# Side-chain recognition between a minibinder and VanR

The target was the LuxR-type helix-turn-helix domain of the transcriptional activator VanR from Vibrio anguillarum.

Target sequence: DAKPRAVLTAREVQCLAWAAEGKSAWEIATIINTSERTVKFHFSNACKKLGATNRYQAITKAILGG

Starting minibinder sequence: SSEEARKIERLLNRIKRLAEEEAREEGVDIEEGLKIAAKKEPAVSELLDEIADIGEENVGNYSPEEEALLQEAAKIAMIVDEALQ

The two are predicted to dock like this:
Amino acid sequence: DAKPRAVLTAREVQCLAWAAEGKSAWEIATIINTSERTVKFHFSNACKKLGATNRYQAITKAILGG
Amino acid sequence: SSEEARKIERLLNRIKRLAEEEAREEGVDIEEGLKIAAKKEPAVSELLDEIADIGEENVGNYSPEEEALLQEAAKIAMIVDEALQ
Repeated sequence: DAKPRAVLTAREVQCLAWAAEGKSAWEIATIINTSERTVKFHFSNACKKLGATNRYQAITKAILGG
Repeated sequence: SSEEARKIERLLNRIKRLAEEEAREEGVDIEEGLKIAAKKEPAVSELLDEIADIGEENVGNYSPEEEALLQEAAKIAMIVDEALQ
């Protein structure tokens, strides 16, 4: 399906991918060398872009979209 | 909600004012001013943390205004994080 990738930033995709592997926000921050707050921003923005009410739903929608 | 959006906007404006002050003082653009402000003022990180908490608390319930402000905050946070490393 041709869901536009311009909707999710590269960082948003990266954060969702690690969350799908069961990583917490602070673990993801360590992995991608950023702050926990920045990871929280990426989740919040990804959720809005995908119409998700939580990160689990966002992960599901991102997988089906992509 | 519009109330949360106004709160986020106020917090972002405080960060921008700190960045603007540094940019003016050092004769650099706003992005460089932000990096300098982030290194000098703990308030920059504290304000970003507060915005992130508001966003997390209201997931799935954002107005379009809140969404735009949170996207702006994410960009600022990435710049700040890079400057502090």

All structures and binding outcomes described here were predicted by computer, and none was measured.

## The helices facing VanR's Arg37, Phe41 and Ser44

The first variant, G55Q, was a poorer predicted binder than the starting design, which served as the template until a variant bettered it. Gly55, in the binder's third helix, had only grazed the target's Ser44. Glutamine added a flexible polar side chain there, but the complex could not be modelled reliably, so no contacts explained the loss.

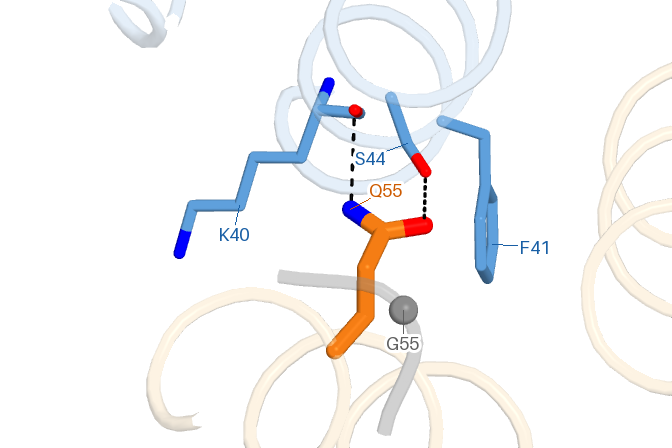
The G55Q substitution beside target Lys40, Phe41 and Ser44, with the old side chain in gray, the new one in orange and the target's residues in blue. Each close-up shows one of several predicted models, with close polar atoms joined by dashes; some don't hold up in repeat predictions, and the text doesn't count them.

L48M + E67N left predicted affinity about level, and the template was kept. Binder Leu48 had rested against target Arg37, and Glu67, in the binder's fourth helix, against target Lys48. Methionine preserved the hydrophobic character of the first site, while asparagine shortened and neutralized the second. The variant's placement was uncertain, leaving it unclear whether either contact survived.

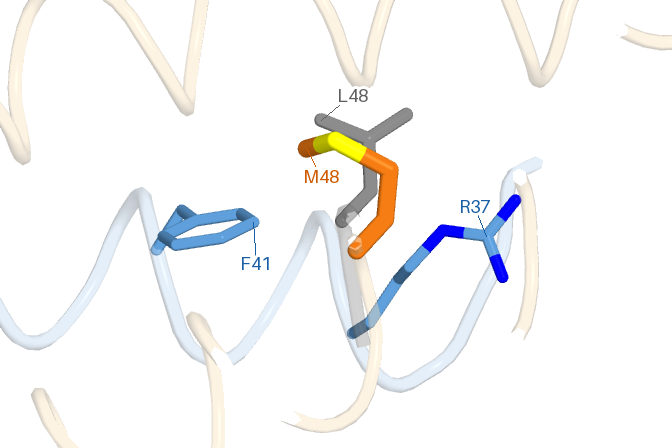
The L48M substitution with target Arg37 and Phe41.

With A52M + E67Y, predicted affinity fell. The methyl group of binder Ala52 had fitted against target Arg37 and Phe41, where a long methionine may have lacked room. Tyrosine also removed the binder's negative charge near target Lys48. No dependable structure emerged, and either substitution could have been responsible.

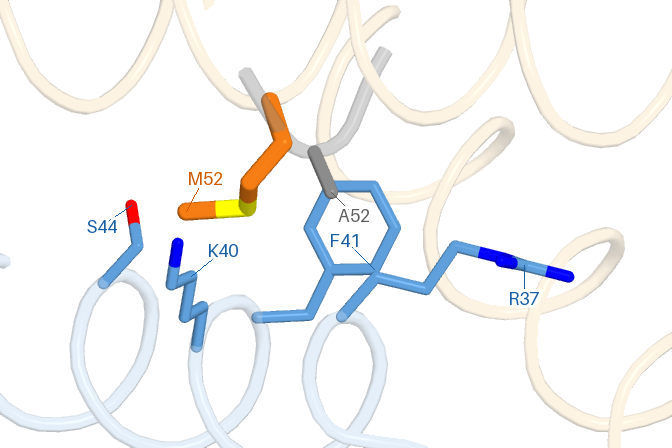
The A52M substitution among target Arg37, Lys40, Phe41 and Ser44.

A52M + L84D also gave a predicted loss. Binder Leu84, late in the fourth helix, had made only glancing contact with target Arg37. Aspartate could in principle have paired with that arginine, but the model was too uncertain to show it. The recurrence of Met52 cast suspicion on it, although neither variant isolated its effect.

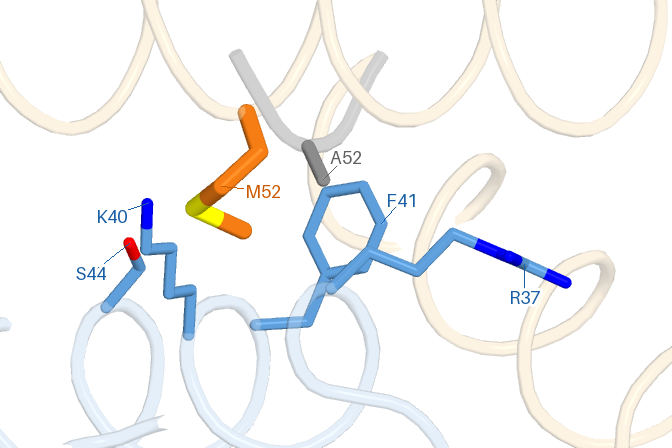
The A52M substitution of A52M + L84D, shown with target Arg37, Lys40, Phe41 and Ser44.

## The connecting loop and its flanking helices

Y62R made little difference to predicted binding and was not adopted. Tyr62, in the loop between the binder's third and fourth helices, had hydrogen-bonded to target Ser44 and lain against both Ser44 and Lys48. Arginine kept only the hydrogen bond. Elsewhere, binder Asp49 and Val59 gained packing against target Arg37 and Ser44, respectively, and binder Gln71 formed a hydrogen bond to target Asn45. These additions may have been offset, since binder Ser45 lost its hydrogen bond to target Arg37 and binder Glu56 its salt bridge to target Lys40.

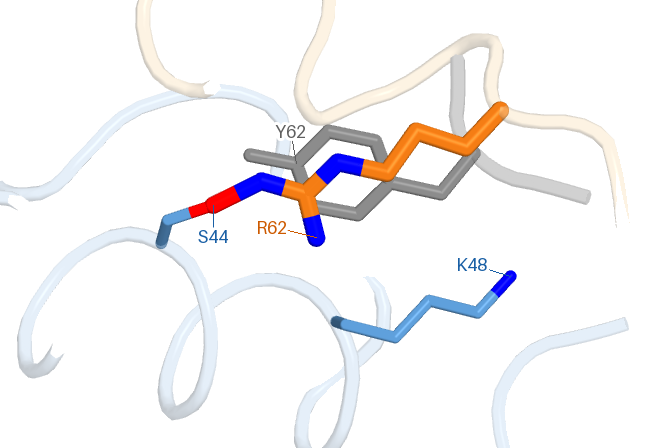
The Y62R substitution near target Ser44 and Lys48.

The modelled interface deteriorated with A52I. A bulky, β-branched side chain replaced the alanine that had nestled against target Arg37 and Phe41, and no trustworthy binding arrangement was found. This time the loss belonged to position 52 alone, supporting the inference that space there was tight.

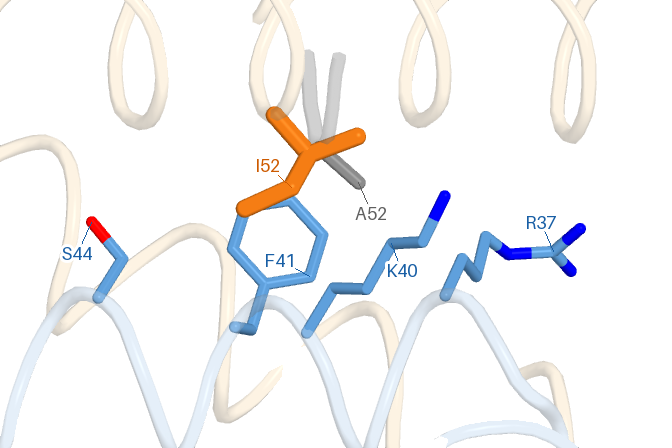
The A52I substitution with target Arg37, Lys40, Phe41 and Ser44.

E67Q + M78I produced a slight predicted loss. In the binder's fourth helix, Glu67 had leaned on target Lys48 and Met78 on target His42. Glutamine removed a charge at similar size, while isoleucine offered less reach and flexibility than methionine. The new contacts were unresolved, and the two effects could not be separated.

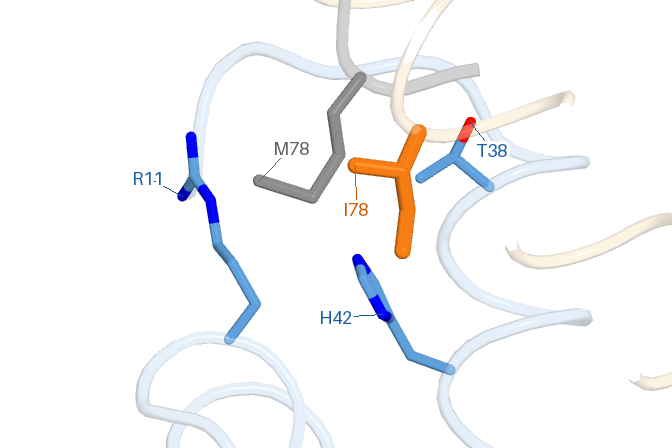
The M78I substitution beside target Arg11, Thr38 and His42.

Predicted affinity fell with G55H. A polar imidazole ring now occupied the binder position where glycine had skimmed target Ser44. As with glutamine, the complex was too poorly defined to reveal the cause.

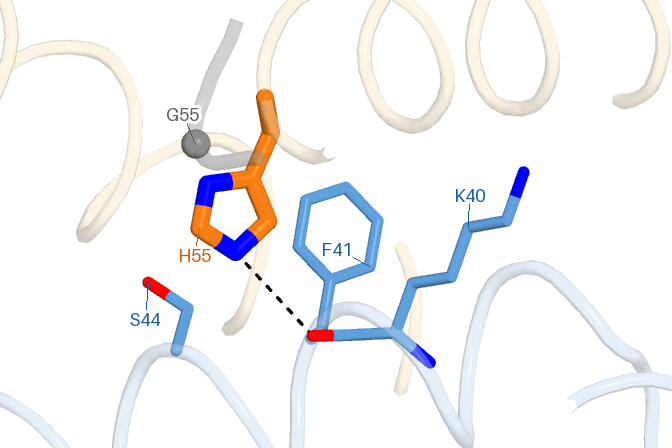
The G55H substitution near target Lys40, Phe41 and Ser44.

A52Y was likewise a poorer predicted binder. An aromatic ring can stack with arginine or phenylalanine, so alanine's partners, target Arg37 and Phe41, were chemically suitable neighbours. Yet the variant had no reliable placement. Every larger residue tried at binder position 52 had accompanied a loss, which suggested that fit mattered more than chemical compatibility.

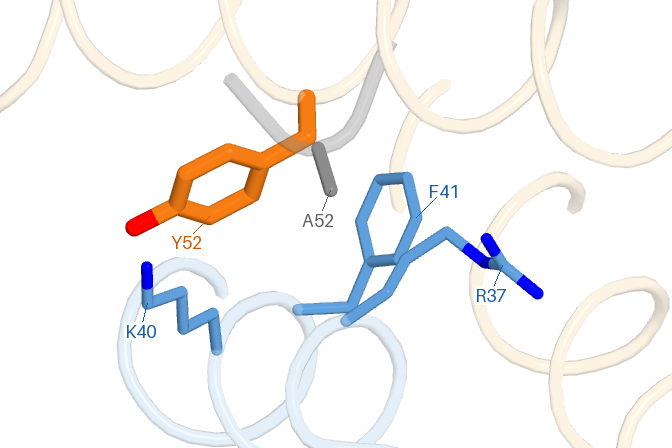
The A52Y substitution with target Arg37, Lys40 and Phe41.

## The binder's C-terminus and polar contacts

Q85T brought neither a predicted gain nor a loss of note, and the template stood. The binder's terminal Gln85 had hydrogen-bonded to the backbone and side chain of target Asn33, whereas the shorter threonine found no lasting partner. Binder Asp49 gained packing against target Arg37, and binder Tyr62 lost its packing against target Ser44. The terminal hydrogen bonds appeared dispensable, perhaps because water competes well at a mobile chain end.

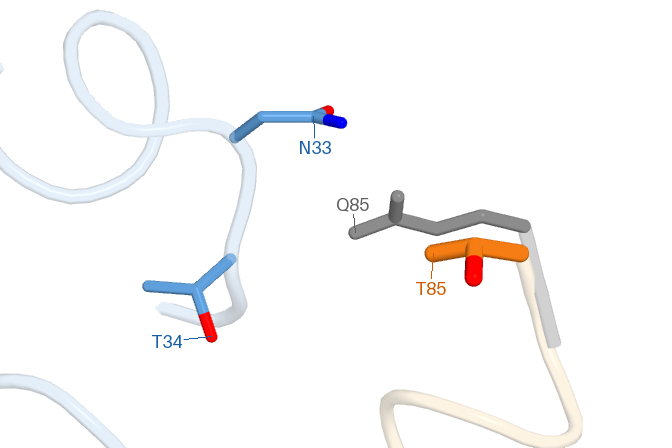
The Q85T substitution next to target Asn33 and Thr34.

A predicted loss followed D49Q + Q71D. Binder Asp49, in the third helix, had formed a salt bridge with target Arg37, while binder Gln71, in the fourth, had scarcely reached target Asn45. Neutralizing the arginine's partner was a plausible cause, but the substitutions came together and their contacts could not be established.

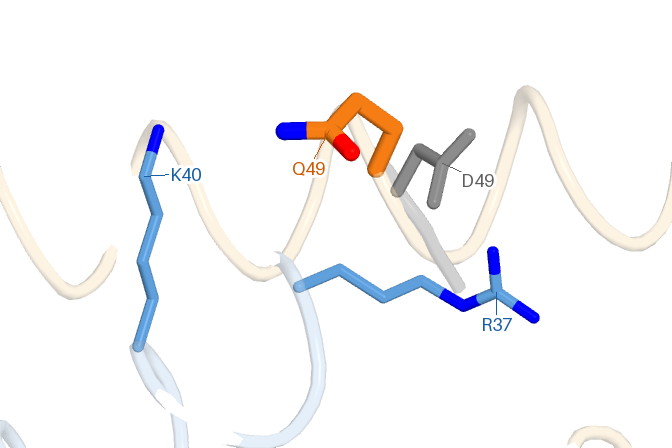
The D49Q substitution with target Arg37 and Lys40.

## The surface around VanR's Phe41 and His42

Y62L + A74L was a better predicted binder and became the template. Ala74, in the binder's fourth helix, had touched target Phe41, and leucine extended that contact to His42. In the loop, binder Leu62 gave up tyrosine's contacts with target Ser44 but stayed against Lys48 and made a backbone hydrogen bond to it. Binder Ser45 lost its hydrogen bond to target Arg37. Fuller coverage of the target's aromatic rings may have helped, although neither leucine was tested alone.

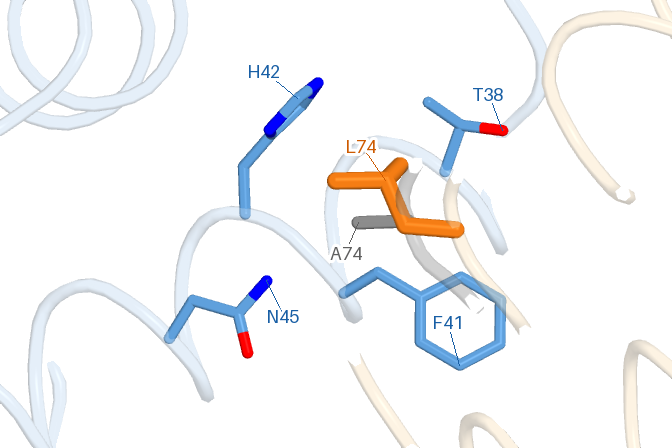
The A74L substitution among target Thr38, Phe41, His42 and Asn45.

On this template, G55Y raised predicted affinity and was carried forward. Binder Gly55 had by then formed a backbone hydrogen bond to target Ser44, and tyrosine instead settled against target Phe41. Binder Ala52 and Leu70 gained packing against target Lys40 and Ser44, respectively, and binder Glu67 formed a salt bridge with target Lys48.

Bulk alone therefore seemed a poor explanation for the losses with glutamine and histidine. Tyrosine's larger, less polar ring may have suited Phe41 better, though the earlier substitutions had been made on a different template.

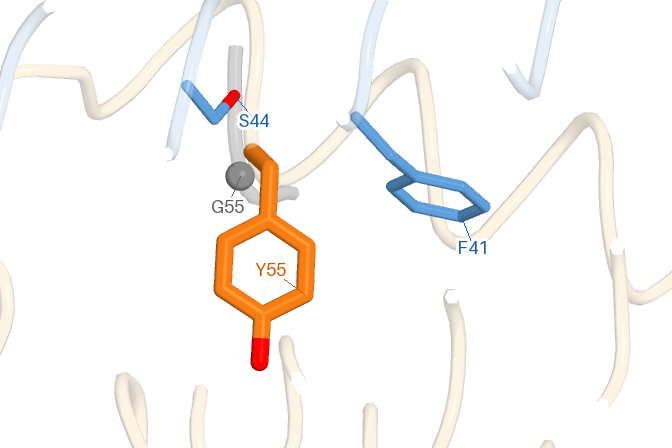
The G55Y substitution beside target Phe41 and Ser44.

## Along VanR from Arg37 to Arg55

Predicted affinity held roughly steady with S45Q, which was not retained. Ser45, in the binder's third helix, had only brushed target Arg37 in the template, whereas glutamine lay against it and hydrogen-bonded to it. Binder Gln85 also gained a hydrogen bond to the backbone of target Asn33, but binder Glu56 lost a salt bridge with target Arg55. The variant seemed to have traded polar interactions without net benefit.

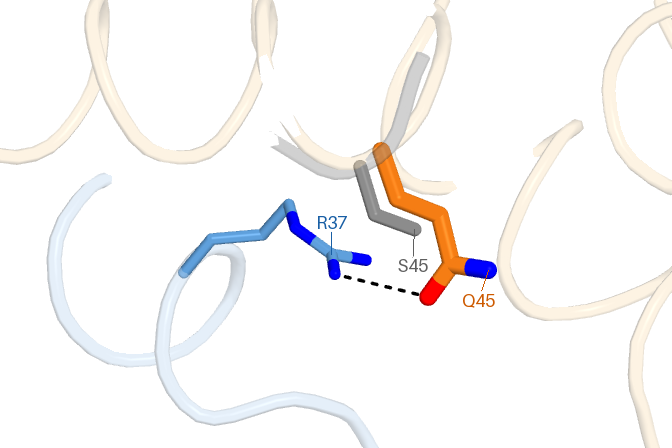
The S45Q substitution with target Arg37.

With A73G, the modelled interface deteriorated. The methyl group of Ala73, in the binder's fourth helix, had pressed against target Phe41, which glycine hardly reached. The salt bridges from binder Glu56 to target Arg55 and from binder Glu67 to target Lys48 also disappeared. Lost packing and glycine's weak tendency to form helices could both have contributed.

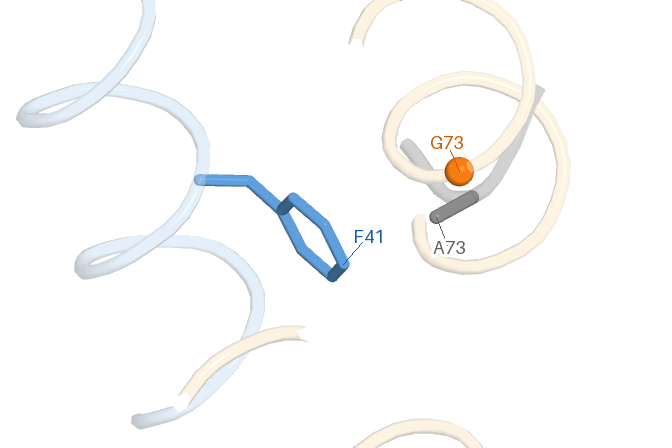
The A73G substitution next to target Phe41.

L62M + A73G was also a poorer predicted binder than the template. Binder Leu62 had by this stage kept only marginal contact with target Lys48. Methionine rested instead against target Ser44, as binder Val59 now did too. Gly73 again left target Phe41 almost untouched, and binder Ala52 lost its packing against target Lys40. Since A73G had caused a loss alone, it was the likelier culprit, and methionine evidently did not rescue it.

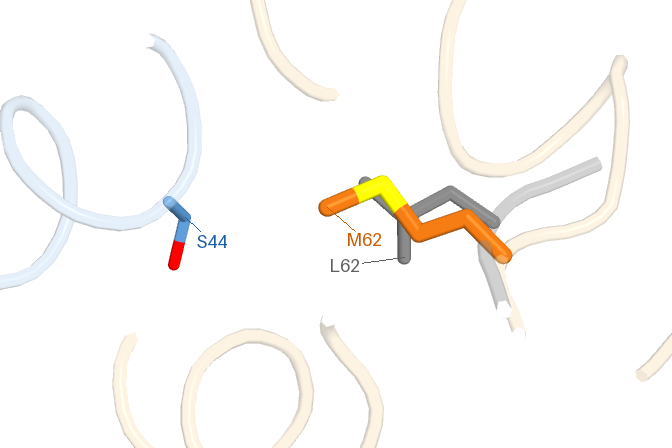
The L62M substitution near target Ser44.

V59L gave a predicted gain and entered the template. Val59, in the binder's loop, had contacted target Cys47 and Thr53. Leucine kept Cys47 and exchanged Thr53 for Ser44 and Asn54. Its greater reach probably let it fit more closely between the target's helix and the adjoining loop.

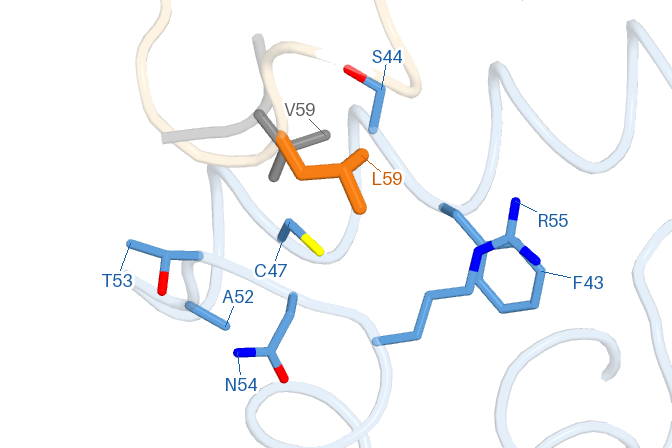
The V59L substitution among target Phe43, Ser44, Cys47, Ala52, Thr53, Asn54 and Arg55.

## The interface as a whole

The best design carried G55Y + V59L + Y62L + A74L. It was a far better predicted binder than the starting design, and its interface was modelled with confidence.

Final minibinder sequence: SSEEARKIERLLNRIKRLAEEEAREEGVDIEEGLKIAAKKEPAVSELLDEIADIYEENLGNLSPEEEALLQEALKIAMIVDEALQ

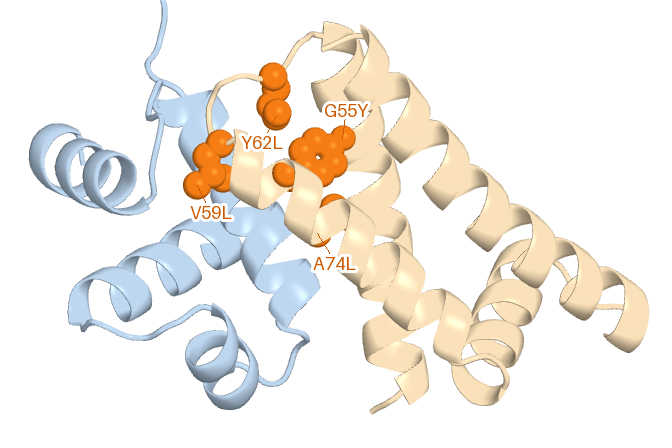
The whole final complex, with the target in pale blue, the binder in pale orange and the side chains that differ from the start as orange spheres.

The predictions favored a binder that surrounded target Phe41 with nonpolar surface from both helices, supplied by Ile51, Ala52, Tyr55, Leu70, Ala73, Leu74 and Ala77. Size had to suit each site. Alanine was preferred at binder positions 52 and 73, tyrosine at 55, and leucine at loop position 59, beside target Cys47. Leucines at 62 and 74 were favored as a pair.

Acidic binder residues bordered this patch in the best model. Asp49 and Asp81 paired with target Arg37, Asp53 with target Lys40, Glu56 with target Lys40 and Arg55, and Glu67 with target Lys48. Asp81 also hydrogen-bonded to target Thr34, Ser35 and Thr38. None of these acids was substituted alone, so their individual worth remained uncertain.

The predictions disfavored larger side chains at binder position 52, glycine at 73 and, on the starting template, glutamine or histidine at 55. Adding a hydrogen bond at position 45 or removing those at 85 changed little, whereas every predicted gain involved new packing along the target surface from Phe41 to Asn54.